# Designing a minibinder against a Planctomyces DUF2237 protein

The target is a DUF2237 domain-containing protein from Planctomyces sp., and the binder is a 73-residue miniprotein.

Target sequence: MTSILNEPIKLCSLNPLTGYKRDGYCTNIEGDSGTHVVCAKVTDNFLQFTKGKGNDLITPRNGFPGLKSGDKWCLCALRWEEARKAGAAPPVDLYSTDKSALKFNNLDTYLQNKLTPQVEGLVNRLSDLRAQRQANSS

Starting binder: QIPVIKEYRRMNKRAKTYLEHLQILVDLMEAFPDSPAVDEAFDFMDNNPGASLSEVIDFLAAALLRRERAKMQ

The two are predicted to dock like this:
Amino acid sequence: MTSILNEPIKLCSLNPLTGYKRDGYCTNIEGDSGTHVVCAKVTDNFLQFTKGKGNDLITPRNGFPGLKSGDKWCLCALRWEEARKAGAAPPVDLYSTDKSALKFNNLDTYLQNKLTPQVEGLVNRLSDLRAQRQANSS
Amino acid sequence: QIPVIKEYRRMNKRAKTYLEHLQILVDLMEAFPDSPAVDEAFDFMDNNPGASLSEVIDFLAAALLRRERAKMQ
Repeated sequence: MTSILNEPIKLCSLNPLTGYKRDGYCTNIEGDSGTHVVCAKVTDNFLQFTKGKGNDLITPRNGFPGLKSGDKWCLCALRWEEARKAGAAPPVDLYSTDKSALKFNNLDTYLQNKLTPQVEGLVNRLSDLRAQRQANSS
Repeated sequence: QIPVIKEYRRMNKRAKTYLEHLQILVDLMEAFPDSPAVDEAFDFMDNNPGASLSEVIDFLAAALLRRERAKMQ
């Protein structure tokens, strides 16, 4: 169980509870024809894009919680690539992404879309700007 | 301030990654923290949740340019 960085794979998310086995890990599992190995922090843009391509990740259903922006989820590798080609790919947690993702893209492609402390910091700065302006309006 | 806004528009056209777009958006908003255009951009995001960061940047830059040009009249 090795991440794309050649380290032991880390937890993707327990809330929402993700992974093909619903154990929070984006491990490559025998029988997972969708290869749900890309741990990504989904965005509204991605969720709307992939829904338009027939992959509705927003609507809750049996065994699937429905996702919202900011949730981390083990995405189908081909659906992530589909979104990347259209400029809609969400940032990837490489520590929590299985090495088998390299069957679908090279490492440089994932690195260009890496979820990092810098990305997290920028998201926080954006949120602070919004809160500041809401506090200043009547 | 018009040259600054135009530079961010050029950067937005060249950007290819989520990080690059996010950095541009945050930097542009922080460069004009008191502009009503920033409020308009947040409203745009709320009313268009599927809009890419690139589209939000373009919206914000256009609003900023209009306001900066009005100051020079």

The site centers on a helix near the target's C-terminus, where nonpolar V119, L122, L126 and L129 lie alongside R125, R130 and R133. The binder meets it mainly with helices 2 and 3.

All structures and effects here come from computer prediction, and none has been measured. Each step makes one or more substitutions in the baseline, the best design so far, and is compared with it.

Step 1. L22R with F42M is expected to hurt binding badly. In the baseline, the binder's L22 rests against target L122, and its F42 spans target L126, L129, R130 and R133. The variant cannot be placed reliably on the target. A charge in a nonpolar patch and the loss of a broad aromatic ring are both plausible causes. Neither substitution is kept.

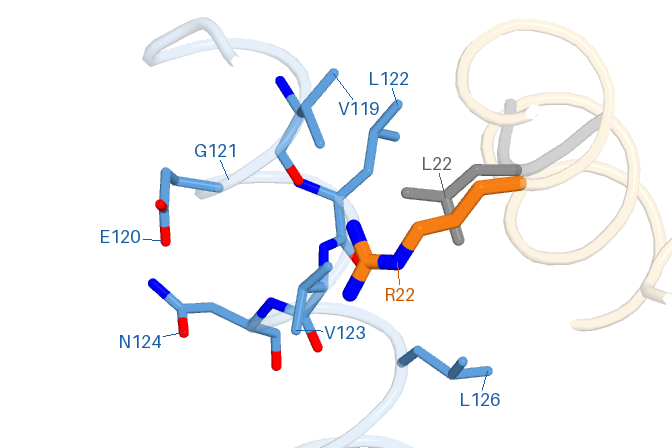
L22R is overlaid on the earlier pose near target V119, L122 and L126, with the old side chain gray, the new one orange and target residues blue. In every panel, a dashed line is a polar contact in that particular model; the discussion ignores those that don't recur across predictions.

Step 2. L22F, M29F and M45E together are also expected to hurt severely. Binder L22 and M29 normally cover target L122, L126 and L129, while M45 just grazes target R130. Again no dependable binding arrangement emerges. The added rings may crowd the target helix, although the glutamate could share the blame. The baseline stands.

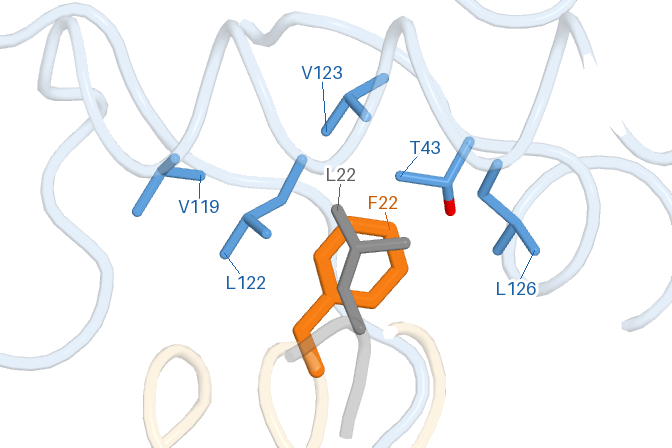
L22F is shown with target V119, L122, V123 and L126.

Step 3. S35L is expected to make little difference. This binder loop position keeps its backbone hydrogen bond to target R133, a bond that needs no particular side chain. Leucine adds contact with that arginine, but the binder's P33 loses its own bond to it, which may cancel the gain. Serine stays.

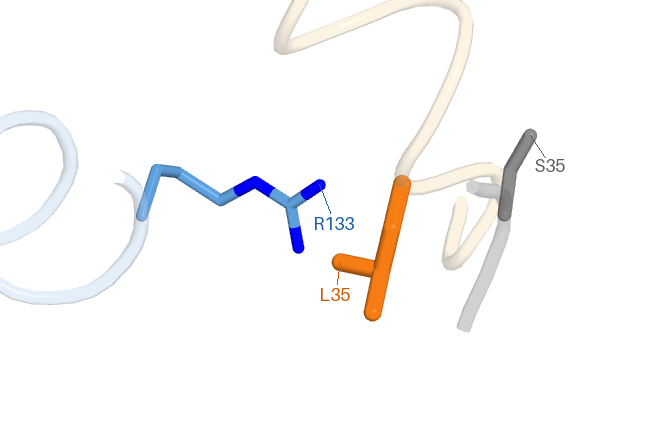
S35L is shown beside target R133.

Step 4. The combination of K6E, P33K and N48Y is expected to help. In the binder's loop, K33 makes the same backbone hydrogen bond to target R133 as proline did. Binder positions 6, in helix 1, and 48, in a later loop, have no lasting contact with the target before or after, and V26 loses touch with target L126. The contacts do not explain the gain. All three substitutions enter the baseline.

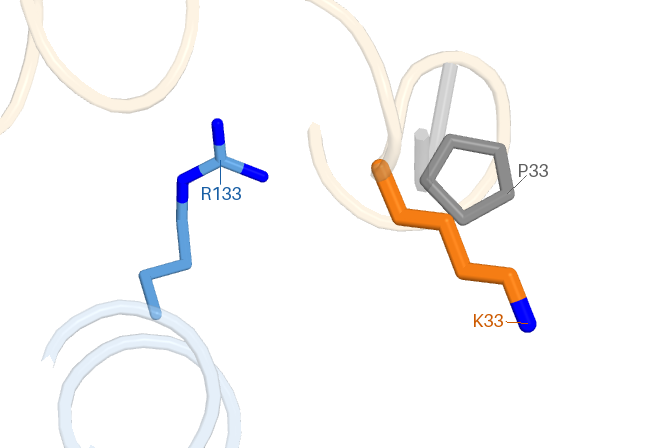
P33K is shown beside target R133.

Step 5. On its own, L22I is expected to help. Leucine at this helix 2 position touches target V119 and L122, whereas isoleucine holds only L122. Meanwhile binder V26 regains target L126, and binder D27 loses its salt bridge to target R125. Isoleucine is just as nonpolar as leucine but branches nearer the backbone, which may let the helices settle together better. I22 is carried forward.

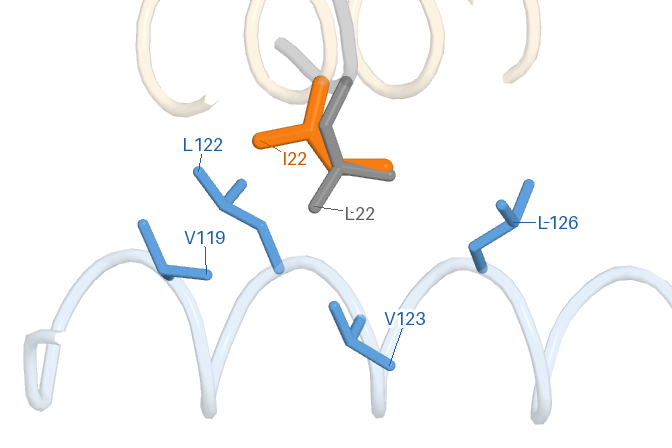
L22I is shown among target V119, L122, V123 and L126.

Step 6. P49A is expected to leave binding about where it is. Proline and alanine in this binder loop both lie against target Q48, suggesting that the contact does not depend on the proline ring. The baseline is unchanged.

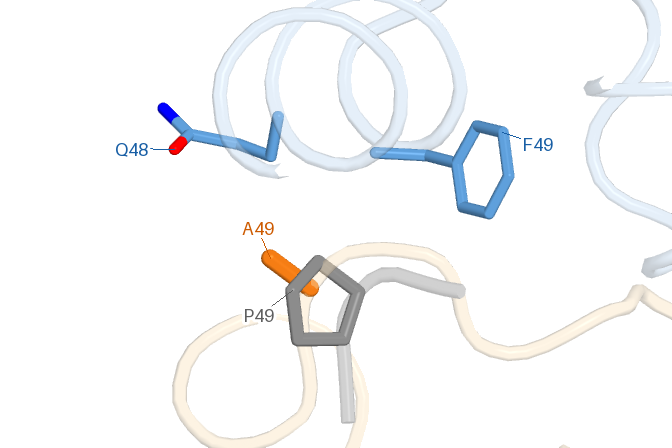
P49A is shown with target Q48 and F49.

Step 7. V26A is expected to hurt a great deal. From helix 2, the binder's valine reaches target L122, R125 and L126, but alanine reaches only L126. Other contacts rearrange, and binder F42 loses target L126. Removing the valine's methyl groups probably leaves a gap in the middle of the interface that contacts gained elsewhere cannot offset. Valine is retained.

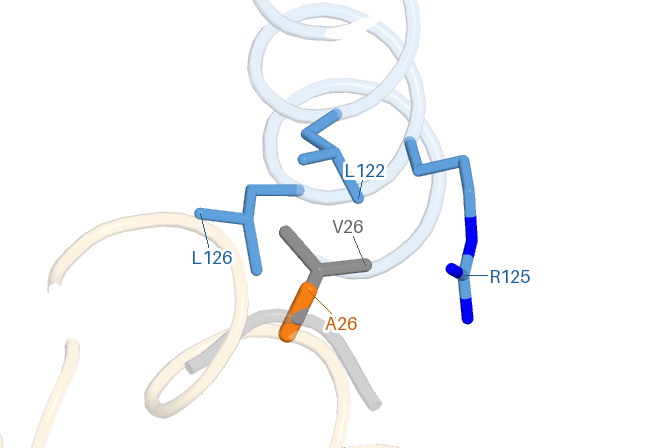
V26A is shown facing target L122, R125 and L126.

Step 8. Y18G is likewise expected to hurt heavily. The binder's tyrosine, in helix 2, sits against target P91 and V119 and makes a backbone-to-backbone hydrogen bond with target Q112. Glycine only brushes target G87 and N113. The whole binder shifts, with its I22 leaving target L122 and its M29 leaving target L126. The ring seems to anchor this end of the helix, which glycine may also loosen. Tyrosine stays.

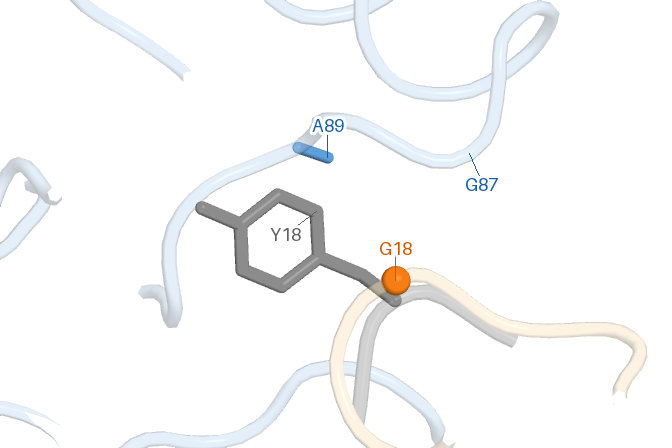
Y18G is shown near target G87 and A89, with the old binder overlaid on the new pose.

Step 9. Paired with A61I, L19E is expected to help. In binder helix 2, glutamate preserves leucine's contacts with target Q118 and V119 and adds a hydrogen bond to target T116. Its carbon stem can cover a surface while its tip accepts the bond, which may suit this partly polar spot and outweigh contacts lost by binder V26 and M29. Position 61, in binder helix 4, stays clear of the target but could act through the fold. Both substitutions join the baseline.

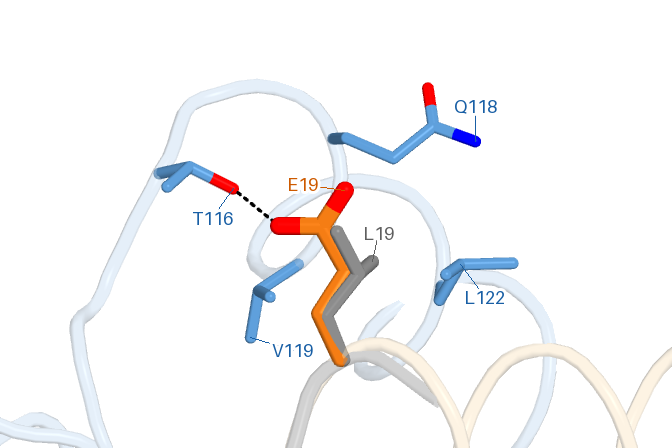
L19E is shown with target T116, Q118, V119 and L122.

Step 10. M29Y is expected to hurt. Methionine in binder helix 2 contacts target L126, and tyrosine extends to L129 as well, but binder S35 loses its backbone hydrogen bond to target R133. The rigid ring may displace the neighboring loop, so wider contact need not mean a better fit. Methionine remains.

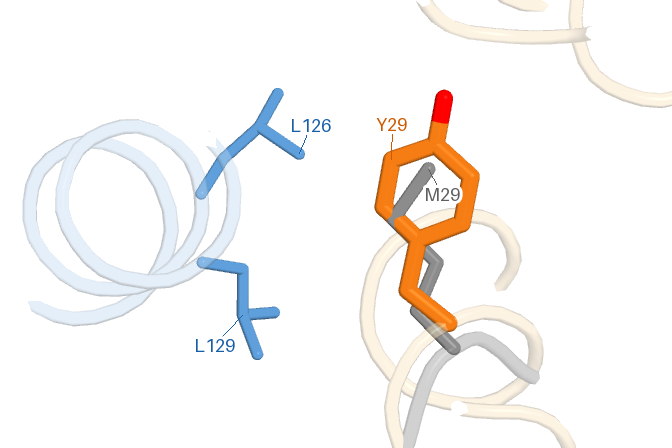
M29Y is shown against target L126 and L129.

Step 11. L25V is expected to have no appreciable effect. The shorter side chain still reaches target L126 from binder helix 2, so this position appears to tolerate a somewhat smaller nonpolar residue. The baseline keeps leucine.

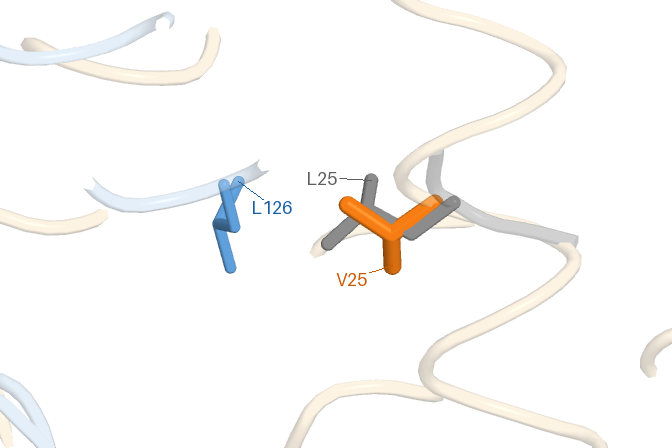
L25V is shown next to target L126.

Step 12. Together, P49N and S52Y are expected to help. Both lie in the loop after binder helix 3. Serine touches only target G87, whereas tyrosine covers target A86 and G87 and hydrogen-bonds to the backbone of target K85. Asparagine gives up proline's contact with target Q48, which binder Y48 takes over. Binder I22 also gains target V123, and V26 recovers target L126. Tyrosine is the likelier contributor, though it is not tested alone. Both are carried forward.

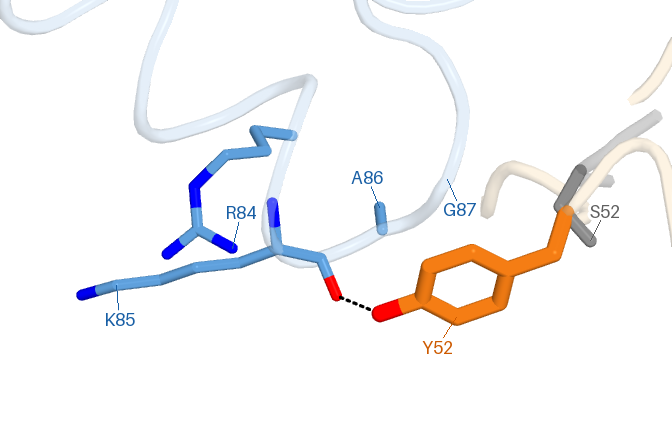
S52Y is shown beside target R84, K85, A86 and G87.

Step 13. M29F with Y52M is expected to hurt substantially. Binder F29 presses on target L126 and L129, which methionine now barely reaches, while binder L25 loses L126. Binder M52 keeps target G87 but loses A86 and the hydrogen bond to K85. Either could be responsible, since the ring at 29 echoes step 10 and methionine lacks tyrosine's hydroxyl. Both are discarded.

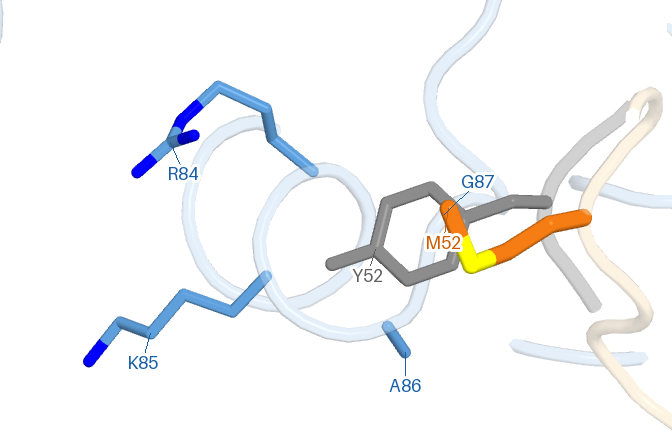
Y52M is shown beside target R84, K85, A86 and G87.

Step 14. Combining T17Q and Y18A is expected to hurt sharply. In the baseline, binder T17 leans on target Q112 just before helix 2, and Y18 engages target P91, V119 and Q112. The variant has no trustworthy placement. Given step 8, removing the tyrosine ring is the likely cause, although T17Q may contribute. The baseline stands.

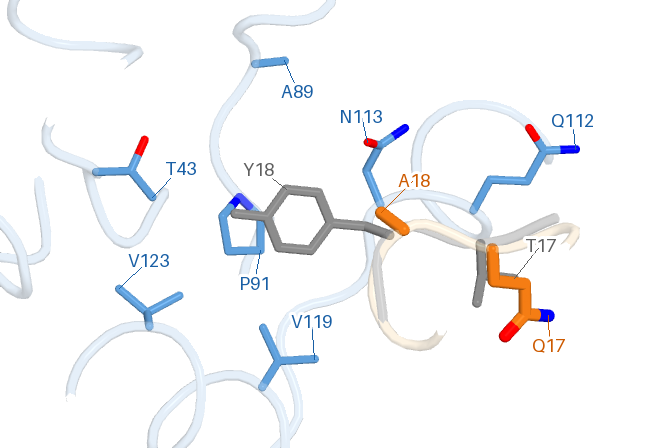
Y18A and T17Q are overlaid on the earlier pose near target P91, Q112 and V119.

Step 15. M45F is expected to hurt considerably. Both side chains touch the target's N45 from binder helix 3, so the local contact offers no explanation. Elsewhere, binder I22 loses target V123, V26 loses target L126, and Y48 loses target Q48. A stiff ring may prop the surfaces apart where methionine can bend to fit. Methionine is kept.

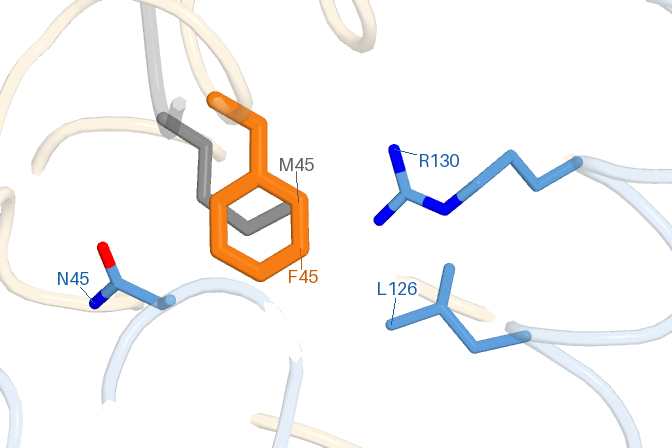
M45F is shown with target N45, L126 and R130.

Step 16. V38I, D39Y and A51Y as a set are expected to hurt greatly. In baseline helix 3, V38 lies against target R133 and D39 forms a salt bridge with it, while the binder's loop residue A51 hydrogen-bonds to target A86, backbone to backbone. No reliable complex is predicted for the variant. Lost charge pairing or added bulk could account for this. None is adopted.

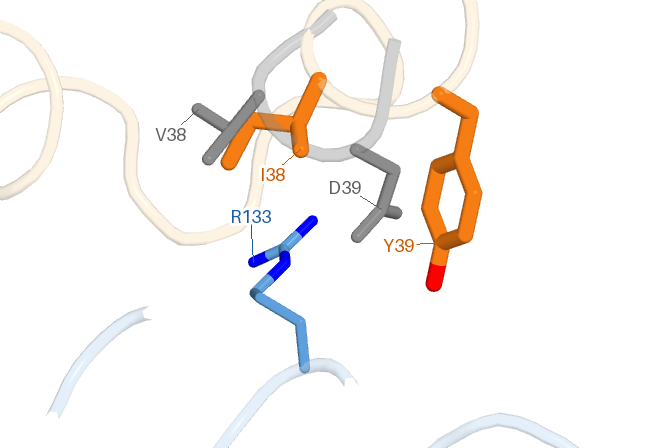
D39Y and V38I are overlaid on the earlier pose beside target R133.

Step 17. P36V, F42L and M45Q, all in binder helix 3, are expected to hurt markedly. Position 36 loses only a faint contact with target R133, and Q45 trades target N45 for a hydrogen bond to R130. Where F42 spans target L126, L129, R130 and R133, leucine keeps only R130. That shrinking footprint is a likely cause, though binder E19 also loses its bond to target T116. The baseline is unchanged.

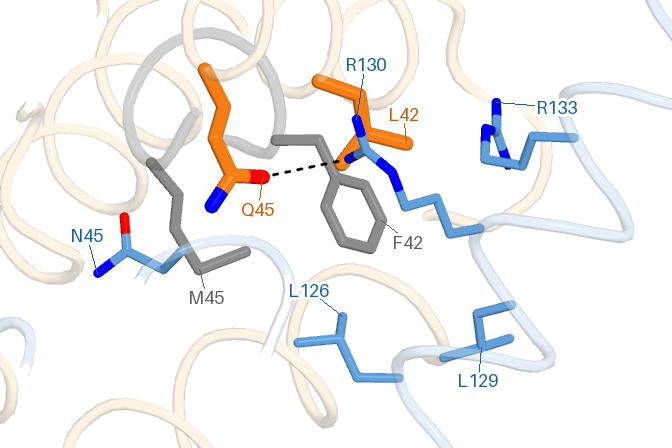
F42L and M45Q are shown with target N45, L126, L129, R130 and R133.

Step 18. D39N with Y52H is expected to hurt by a wide margin. Binder N39 still hydrogen-bonds to target R133 but has no charge for a salt bridge. Binder H52, shorter than tyrosine, retains target G87 while losing A86 and the bond to K85. Both changes plausibly weaken polar anchors, and their effects cannot be separated. Neither is kept.

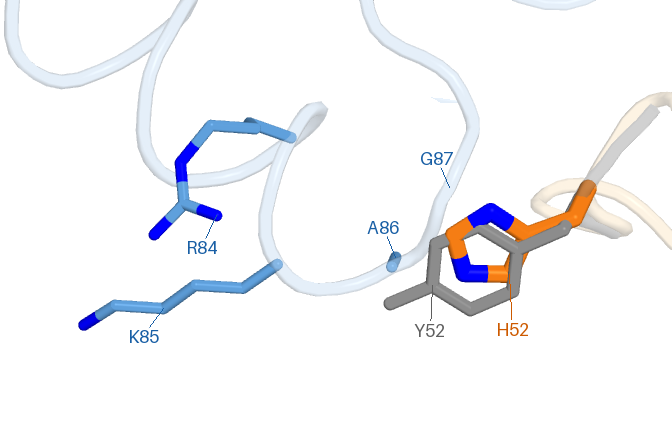
Y52H is shown beside target R84, K85, A86 and G87.

Step 19. D27Q and P36Y are expected to be roughly neutral. Binder D27, in helix 2, and P36, in helix 3, only skim target R125 and R133 respectively, and their replacements make no sustained contact. Both positions seem peripheral. The baseline stays.

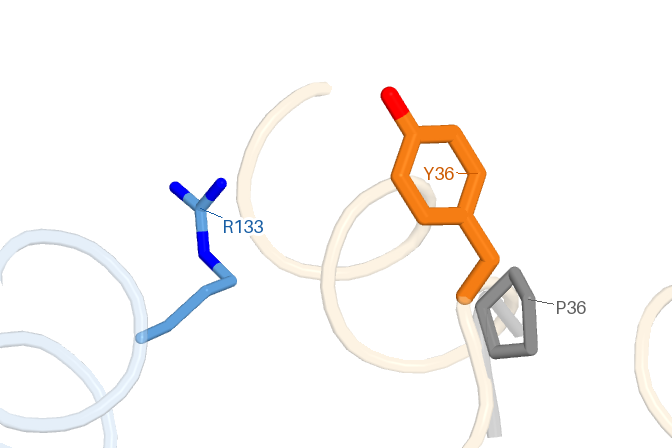
P36Y is shown near target R133.

The best design overall is the baseline from step 12, carrying K6E, L19E, L22I, P33K, N48Y, P49N, S52Y and A61I. It is predicted to bind far better than the starting design, with a confidently modelled interface.

Final binder: QIPVIEEYRRMNKRAKTYEEHIQILVDLMEAFKDSPAVDEAFDFMDNYNGAYLSEVIDFLIAALLRRERAKMQ

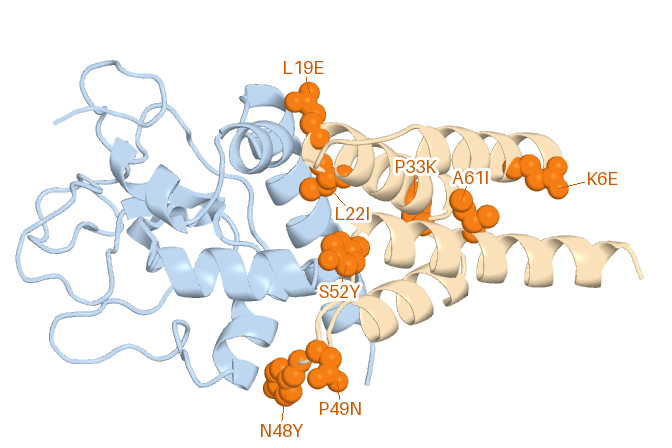
The final complex is shown with the target pale blue, the binder pale orange and side chains that differ from the start as orange spheres.

Against this target, the predictions favor a closely fitted nonpolar core. Binder Y18 supplies a large ring against target P91 and V119, while branched I22 and V26 fit the surface around target L122 and L126. Binder F42 continues that cover toward the arginines, although its support comes only from combined substitutions.

Around the core, the favored design matches charges: binder E30 with target R125, D46 with R130, and D39 with R133. It also has E19 bonding to target T116, Q23 to target Q118, and Y52 reaching the backbone of target K85. These polar contacts are not tested individually. Binder positions 25, 27, 35, 36 and 49 appear more forgiving.

The predictions argue against shrinking binder positions 18 and 26, and against aromatic rings at 29 and 45, where flexible methionine is preferred. With less certainty, they also disfavor arginine or phenylalanine at 22, removing the charge at 39, and replacing F42 or Y52.